Target, a DUF1843 domain-containing protein from Methylobacterium: MDWSDCKHNPQAYGLAAAALTVALIKNLAVKGVLSQAEAREIVSSAQRELERSQASHVKAAKKIVENEIMPDFPDQ

Starting binder: MSEEEKKEAKKLKEILEIVDLFIIDRYRIYEMLSKQGDSEINQFFKALIKVLIKMLKKLKEIVSEKLEEVQ

A model of the two together, with the target as the first chain:
């Protein structure tokens, strides 16, 4: 299997991108570039934008952020 | 500008370059999903990618503000 088979699966790229984006934010907080409050605000601000839509696929994305991402950025 | 401030500014500039590359890559993935049509699974992943782009743009704003404070 070569790379050409993988480029027809943008959902897999999307999953990898989500993991890496969250990891970047978490690591910047661990290294002190961001405060914990700043890291949480980054994620929370994006989540609030999702709340403006009633589309079913947006509601599903909101559930993923709530259940899989936000727990890595707890309140103080 | 002290040497400590110069080192901090260089670090922040490098982080901003990385964040910009992340944003470009997420736009590329969004475009790939758009070319596959409007299935529910594709619409879900496009919504997820838009969330990531918004996170990265907010991150860019915060790091840019920190860079301005150092310089």

The site is a largely helical surface. At one end lie the target's Pro10, Gln11 and Tyr13, with His57, Ala60 and Ile64 nearby. It continues over Ala17 and Thr21 to a hydrophobic patch including Leu24, Leu28 and Ile42, bordered by Glu38. The binder lays two helices along it, and all replacements are in the binder. Structures and binding effects alike are computational predictions, not measurements.

## Variant 1

How would you describe the impact of Leu21→Asn/Lys54→Ala on binding?

Result: Negligible, as predicted. Position 21 has no steady target contact with either residue. Lys54 lies against the target's Ala46 and Glu49, while alanine reaches only Ala46, so the Glu49 contact appears dispensable. The starting design remains the running best.

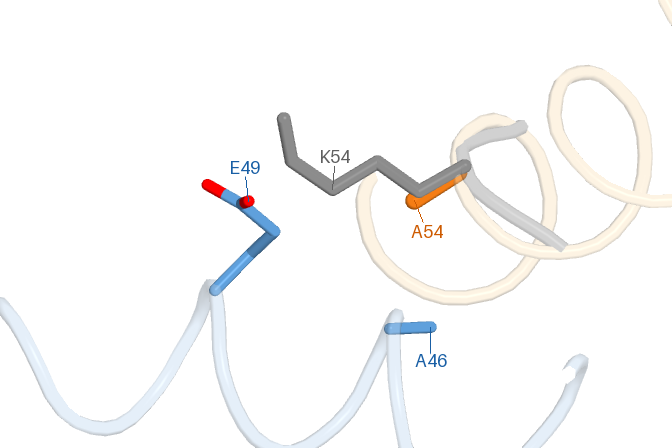
Lys54→Ala beside target Ala46 and Glu49, with the old side chain gray, the new one orange and target residues blue. Only one of the repeated predictions is pictured each time, with dashes for its possible hydrogen bonds; a bond that most other predictions lack is treated as absent in the text.

## Variant 2

Is Gln43→Phe/Lys66→Leu good or bad news for binding?

Result: Neither, the prediction says. Phe43 keeps glutamine's contact with target His57, without the hydrogen bond. Leu66 gives up lysine's salt bridge to target Glu38 and hydrogen bond to the Val33 backbone. These exposed bonds may be worth little, or one replacement may offset the other.

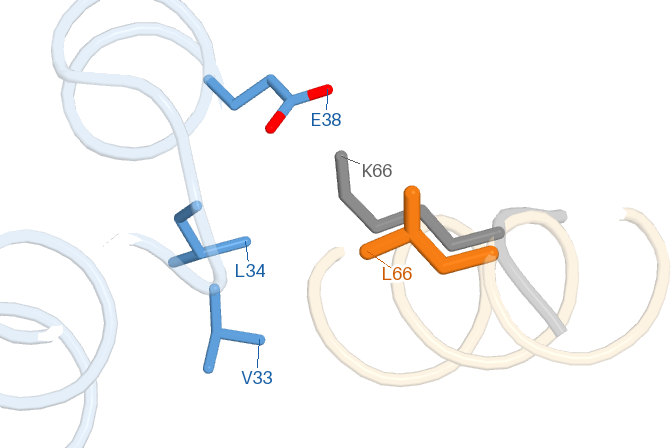
Lys66→Leu near target Val33, Leu34 and Glu38.

## Variant 3

Is Lys35→Ala/Gln43→Leu a stronger or weaker binder than the running best?

Result: Predicted stronger, and it becomes the running best. Position 35 has no steady target contact before or after. Leu43 rests on target His57, losing glutamine's hydrogen bond. Nonpolar contact may suit that ring, while alanine may favor the binder's first helix; their contributions cannot be separated.

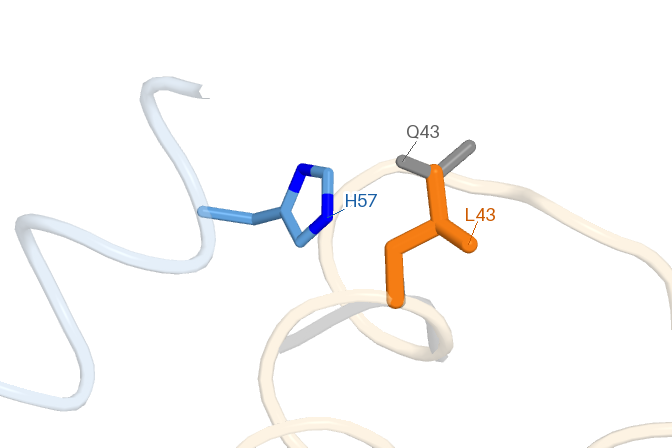
Gln43→Leu beside target His57.

## Variant 4

Consider Ile15→Val/Phe22→Leu. Does it raise, lower or preserve binding?

Result: It preserves predicted binding. Val15 keeps target Leu28 but loses Val33. Phe22 covers target Leu20, Thr21 and Leu24, whereas leucine only grazes Leu24. The contacts do not explain why these losses cost so little.

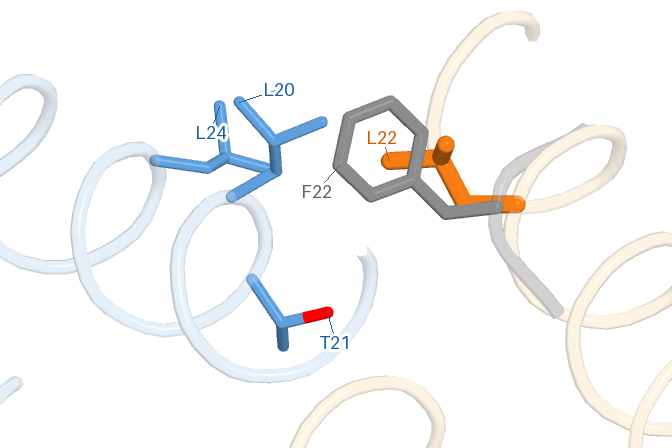
Phe22→Leu near target Leu20, Thr21 and Leu24.

## Variant 5

What impact does Gln36→Ser/Leu56→Phe have?

Result: Strongly negative for predicted binding. Ser36 loses glutamine's hydrogen bond to target Gln11 and most of its contact with Pro10. Phe56 adds target Leu24 to leucine's Thr21 contact, but binder Phe22 loses Leu20 and Thr21. The new ring may be crowding its neighbor.

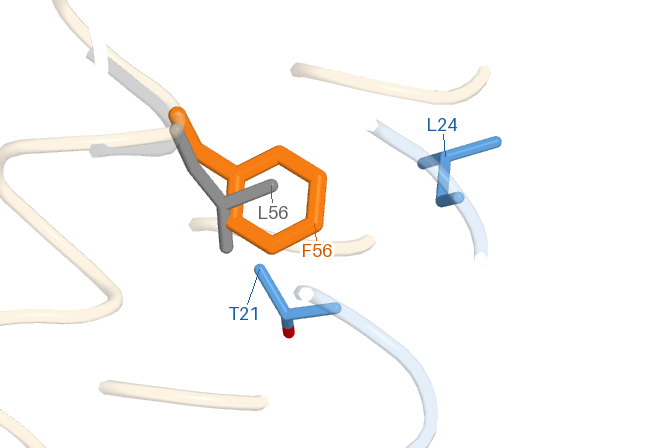
Leu56→Phe beside target Thr21 and Leu24.

## Variant 6

Does Leu56→Met/Lys66→Glu bring good or bad news?

Result: Bad news, with weaker binding expected. Met56 also reaches beyond target Thr21 to Leu24, which binder Leu59 stops touching. Glu66 loses both of lysine's polar bonds and brings like charge near target Glu38. Since Leu66 was tolerated in variant 2, repulsion or disturbed packing seems likelier than the lost bonds alone.

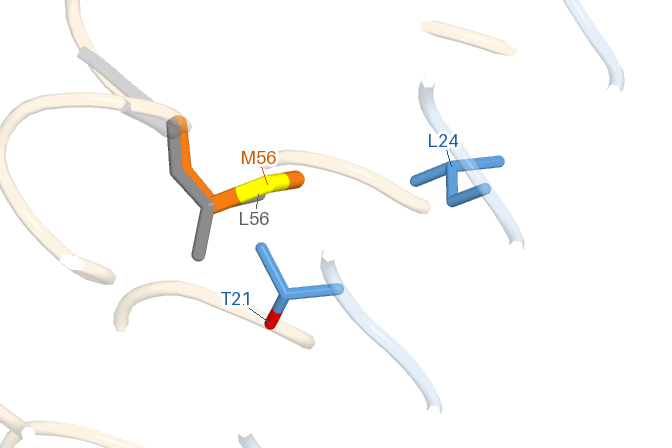
Leu56→Met beside target Thr21 and Leu24.

## Variant 7

Does Phe22→Glu/Leu52→Lys bind more strongly or weakly than the running best?

Result: Far more weakly, by prediction. No reliable bound arrangement emerges, so new contacts cannot be read. Phe22 covers target Leu20, Thr21 and Leu24, and Leu52 sits on Ala17, Ala18 and Thr21. Burying charges against this mostly nonpolar surface probably costs too much lost hydration.

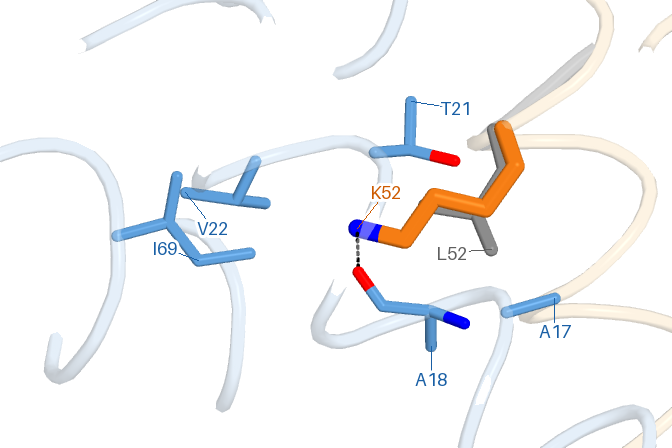
Leu52→Lys near target Ala17, Ala18 and Thr21.

## Variant 8

Consider Phe22→Leu/Arg26→Pro. Is binding raised, lowered or preserved?

Result: Lowered, in the model. Leu22 again just brushes target Leu24. Arg26 hydrogen-bonds to target Thr21 and the Ala17 backbone, whereas proline makes no steady contact and can distort a helix. Leu22 was tolerated in variant 4, making proline the likelier cause.

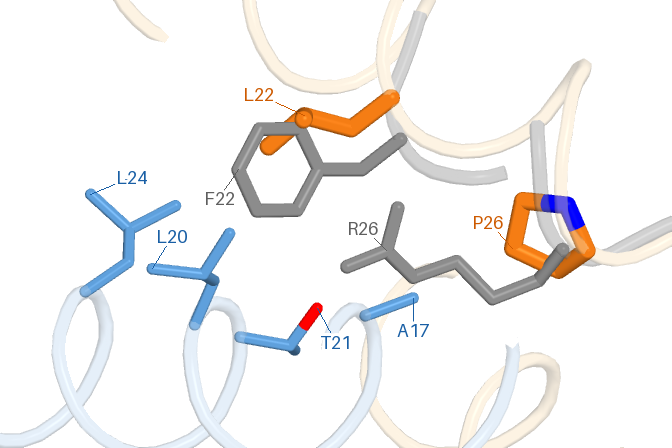
Phe22→Leu/Arg26→Pro near target Ala17, Leu20, Thr21 and Leu24.

## Variant 9

How would you describe the effect of Leu56→Gln/Leu59→Tyr?

Result: Strongly negative, as computed. The binder has no dependable placement. Leu56 ordinarily meets target Thr21, and Leu59 nestles among Leu24, Leu28, Leu34 and Ile42. Tyrosine may be too bulky for that pocket, and glutamine too polar for the adjoining surface.

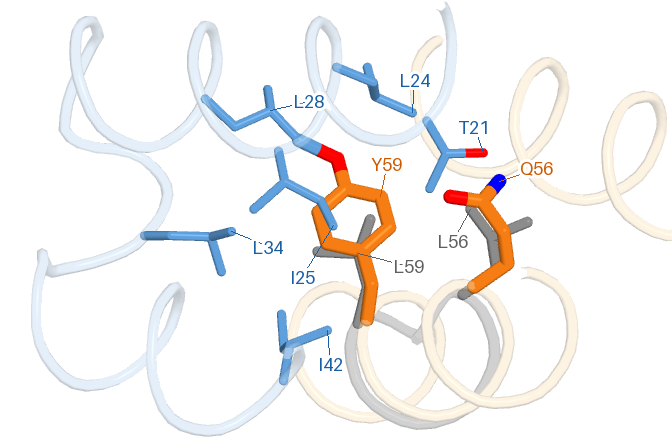
Leu56→Gln/Leu59→Tyr near target Thr21, Leu24, Leu28, Leu34 and Ile42.

## Variant 10

Is Lys13→Ser/Met32→Leu good or bad for binding?

Result: Neither, by prediction. Position 13 stays off the interface. Leu32 retains methionine's contact with target Pro10 but loses Tyr13, suggesting some freedom at this edge.

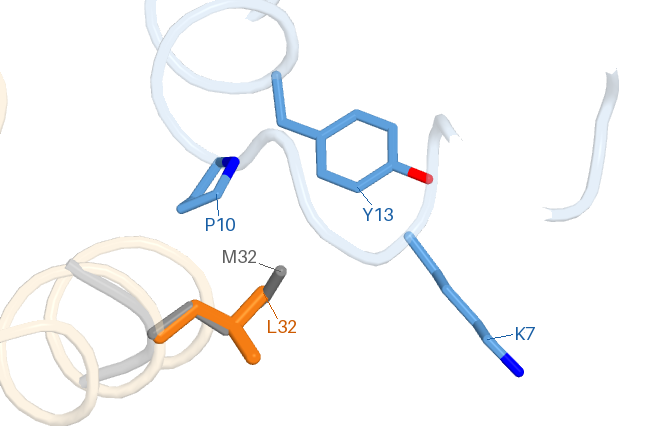
Met32→Leu near target Lys7, Pro10 and Tyr13.

## Variant 11

Is Leu33→Glu/Lys58→Glu stronger or weaker than the running best?

Result: Predicted weaker. Glu33 keeps target Pro10 and trades leucine's packing on Gln11 for hydrogen bonds, while binder Gln36 and Asn42 lose their bonds to Gln11. Glu58 keeps target Ile42 and adds a hydrogen bond to Ser45. The new bonds may not repay those displaced, and Glu58 adds negative charge to an already acidic stretch.

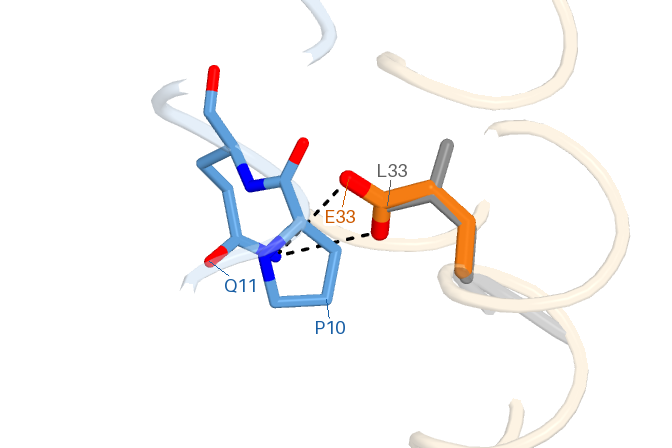
Leu33→Glu beside target Pro10 and Gln11.

## Variant 12

Does Phe22→Glu/Leu43→Gln raise, lower or preserve binding?

Result: It lowers predicted binding. Glu22 abandons target Leu20, Thr21 and Leu24, while Gln43 regains its hydrogen bond to His57. Either replacement could contribute. The complex still forms with Glu22, hinting that Lys52 mattered in the larger loss of variant 7.

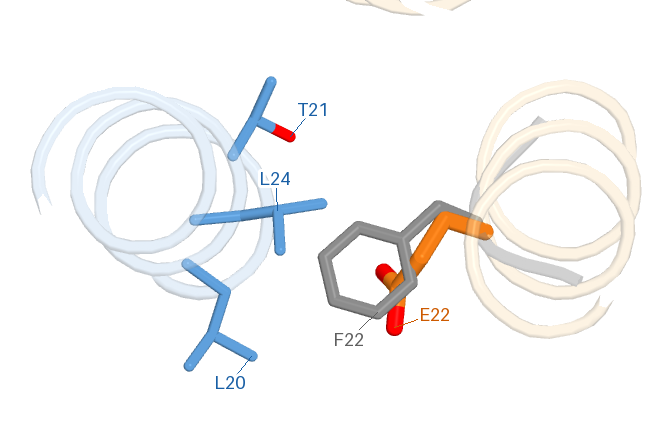
Phe22→Glu near target Leu20, Thr21 and Leu24.

## Variant 13

What is the impact of Met1→Pro/Phe44→Ile?

Result: Positive for predicted binding, giving a new running best. Position 1 has no steady target contact either way. Phe44 lies on target Ala60, Ala61 and Ile64; isoleucine sits on His57 and Ala60, and binder Glu40 now reaches His57 too. A closer fit around the histidine is plausible, though neither replacement is tested alone.

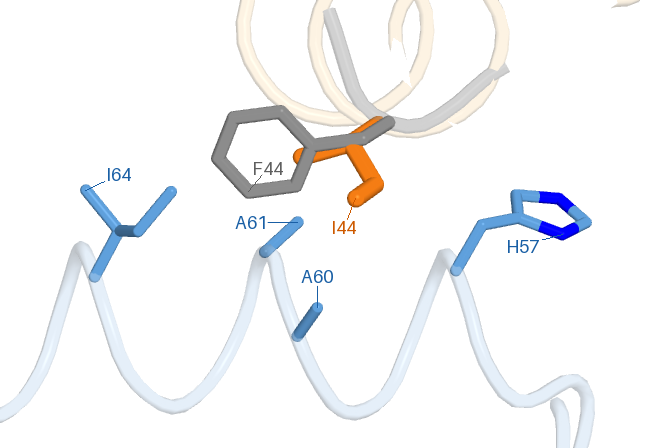
Phe44→Ile near target His57, Ala60, Ala61 and Ile64.

## Variant 14

Is Pro1→Met/Glu5→Asp good or bad news?

Result: Neither; predicted binding barely moves. Neither position steadily contacts the target, before or after. Methionine returns without evident cost, suggesting Pro1 is not essential.

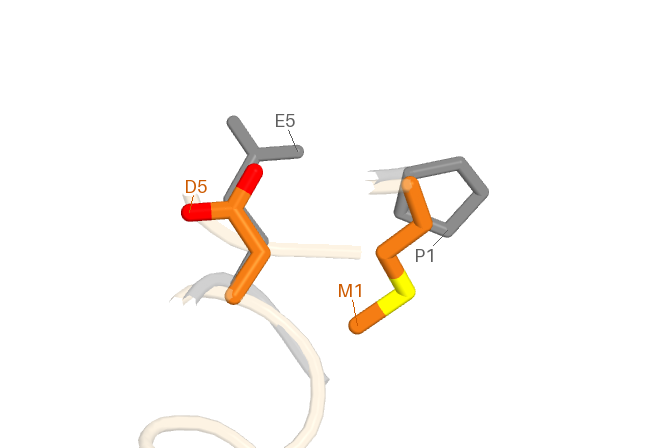
Pro1→Met/Glu5→Asp, with no target residue close enough to draw.

## Variant 15

Is Ile44→Phe/Val51→Ala a stronger or weaker binder?

Result: Predicted about on par with the running best. Phe44 returns to target Ala60, Ala61 and Ile64, and binder Glu40 leaves His57. Ala51 keeps valine's contact with target Leu50. Unless alanine compensates, isoleucine has little advantage at 44, so the gain in variant 13 has no clear single source.

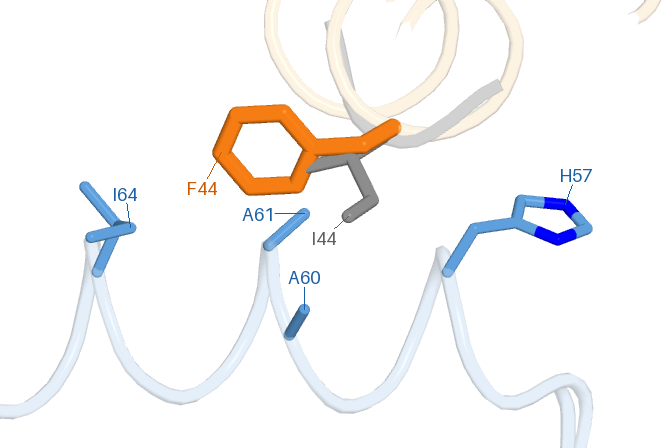
Ile44→Phe near target His57, Ala60, Ala61 and Ile64.

## Variant 16

Consider Met32→Ala/Ile44→Val. Does binding rise, fall or hold?

Result: It holds, in the model. Ala32 keeps target Pro10 and exchanges Tyr13 for Cys6. Val44 retains His57 and Ala60, although binder Glu40 loses His57. Both positions seem to accept smaller nonpolar residues.

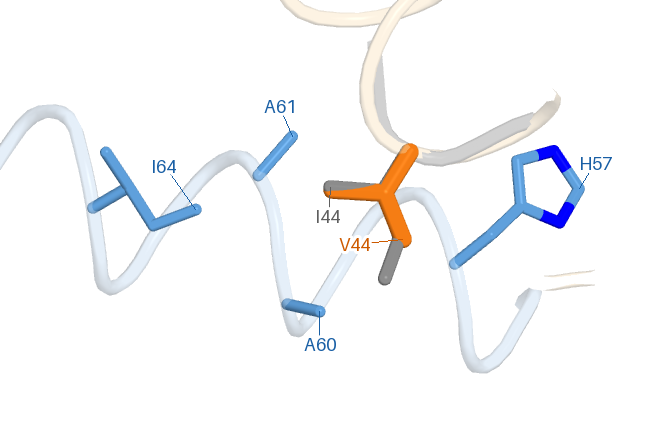
Ile44→Val near target His57, Ala60, Ala61 and Ile64.

## Variant 17

How would you describe the impact of Ile44→Ser/Met55→Ile?

Result: Strongly negative, as predicted. Ser44 hydrogen-bonds to the target's His57 backbone but loses Ala60. Ile55 keeps methionine's contacts with target Ile25, Ile42 and Val43 and adds Ala46, yet binder Lys54 loses Ala46 and Ile62 loses Glu38. Lost nonpolar cover at 44, or a stiffer branched side chain at 55, may unsettle the second helix.

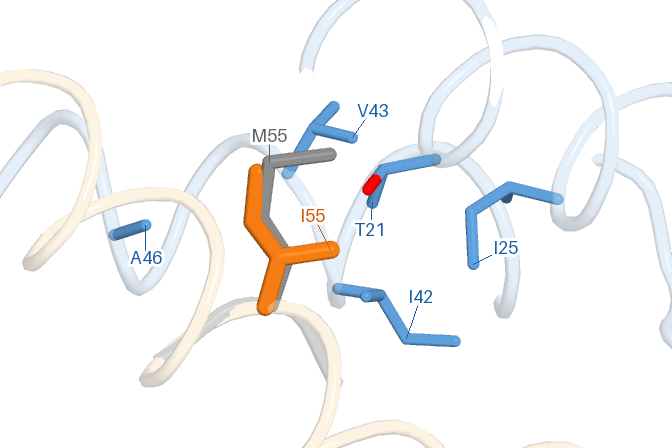
Met55→Ile near target Ile25, Ile42, Val43 and Ala46.

## Variant 18

Is Phe22→Ile/Ile44→Ala good or bad news for binding?

Result: Very bad news for predicted binding. Ile22 only skims target Leu24, and binder Arg26 loses its bond to the Ala17 backbone. Ala44 keeps target His57 but, like serine, misses Ala60. It may be too small, though Ile22 could share responsibility.

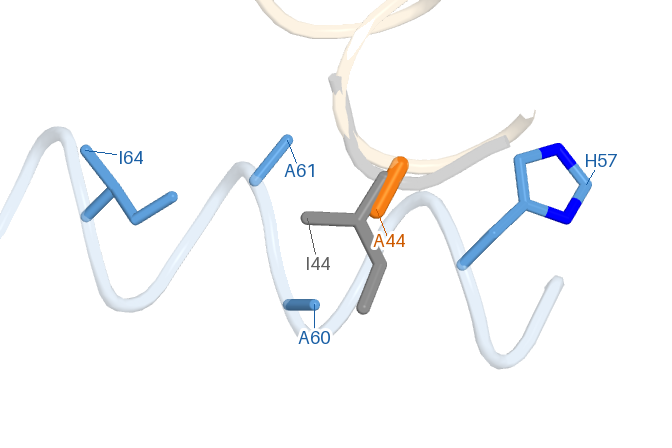
Ile44→Ala near target His57, Ala60, Ala61 and Ile64.

## What the target wants

The best design overall is variant 13, which carries Met1→Pro/Lys35→Ala/Gln43→Leu/Phe44→Ile and is predicted to bind better than the start.

Final binder: PSEEEKKEAKKLKEILEIVDLFIIDRYRIYEMLSAQGDSEINLIFKALIKVLIKMLKKLKEIVSEKLEEVQ

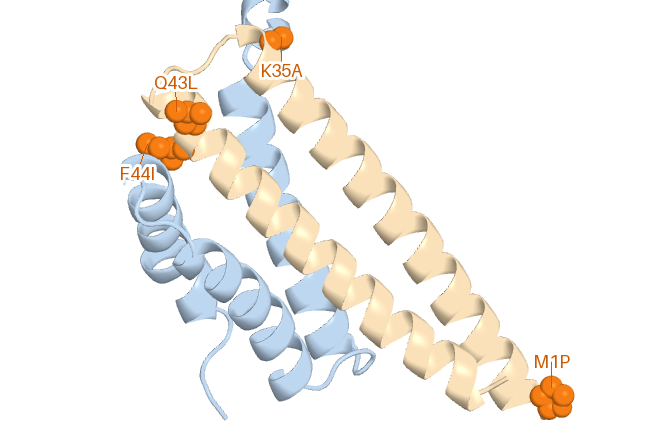
The final complex, with the target pale blue, the binder pale orange and side chains differing from the start as orange spheres.

Because replacements came in pairs, each preference is an inference. The predictions favor a nonpolar core of binder Leu52, Met55, Leu56 and Leu59, covering the target from Ala17 to Leu28 and across to Ile42. They favor phenylalanine or leucine at binder position 22, leucine at 43 against target His57, and valine, isoleucine or phenylalanine at 44, large enough to reach Ala60.

They also favor keeping the binder's polar anchors: Arg26 at target Ala17 and Thr21, and Gln36 and Asn42 at Gln11, with Leu33 alongside. Binder positions 15, 32, 51 and 54 accept smaller nonpolar residues.

The changes to avoid, by these predictions, are charges at binder positions 22 and 52, larger or polar residues at 56 and 59, branching at 55, proline at 26, alanine or serine at 44, and glutamate at 33, 58 or 66. An added contact or hydrogen bond does not by itself bring stronger predicted binding.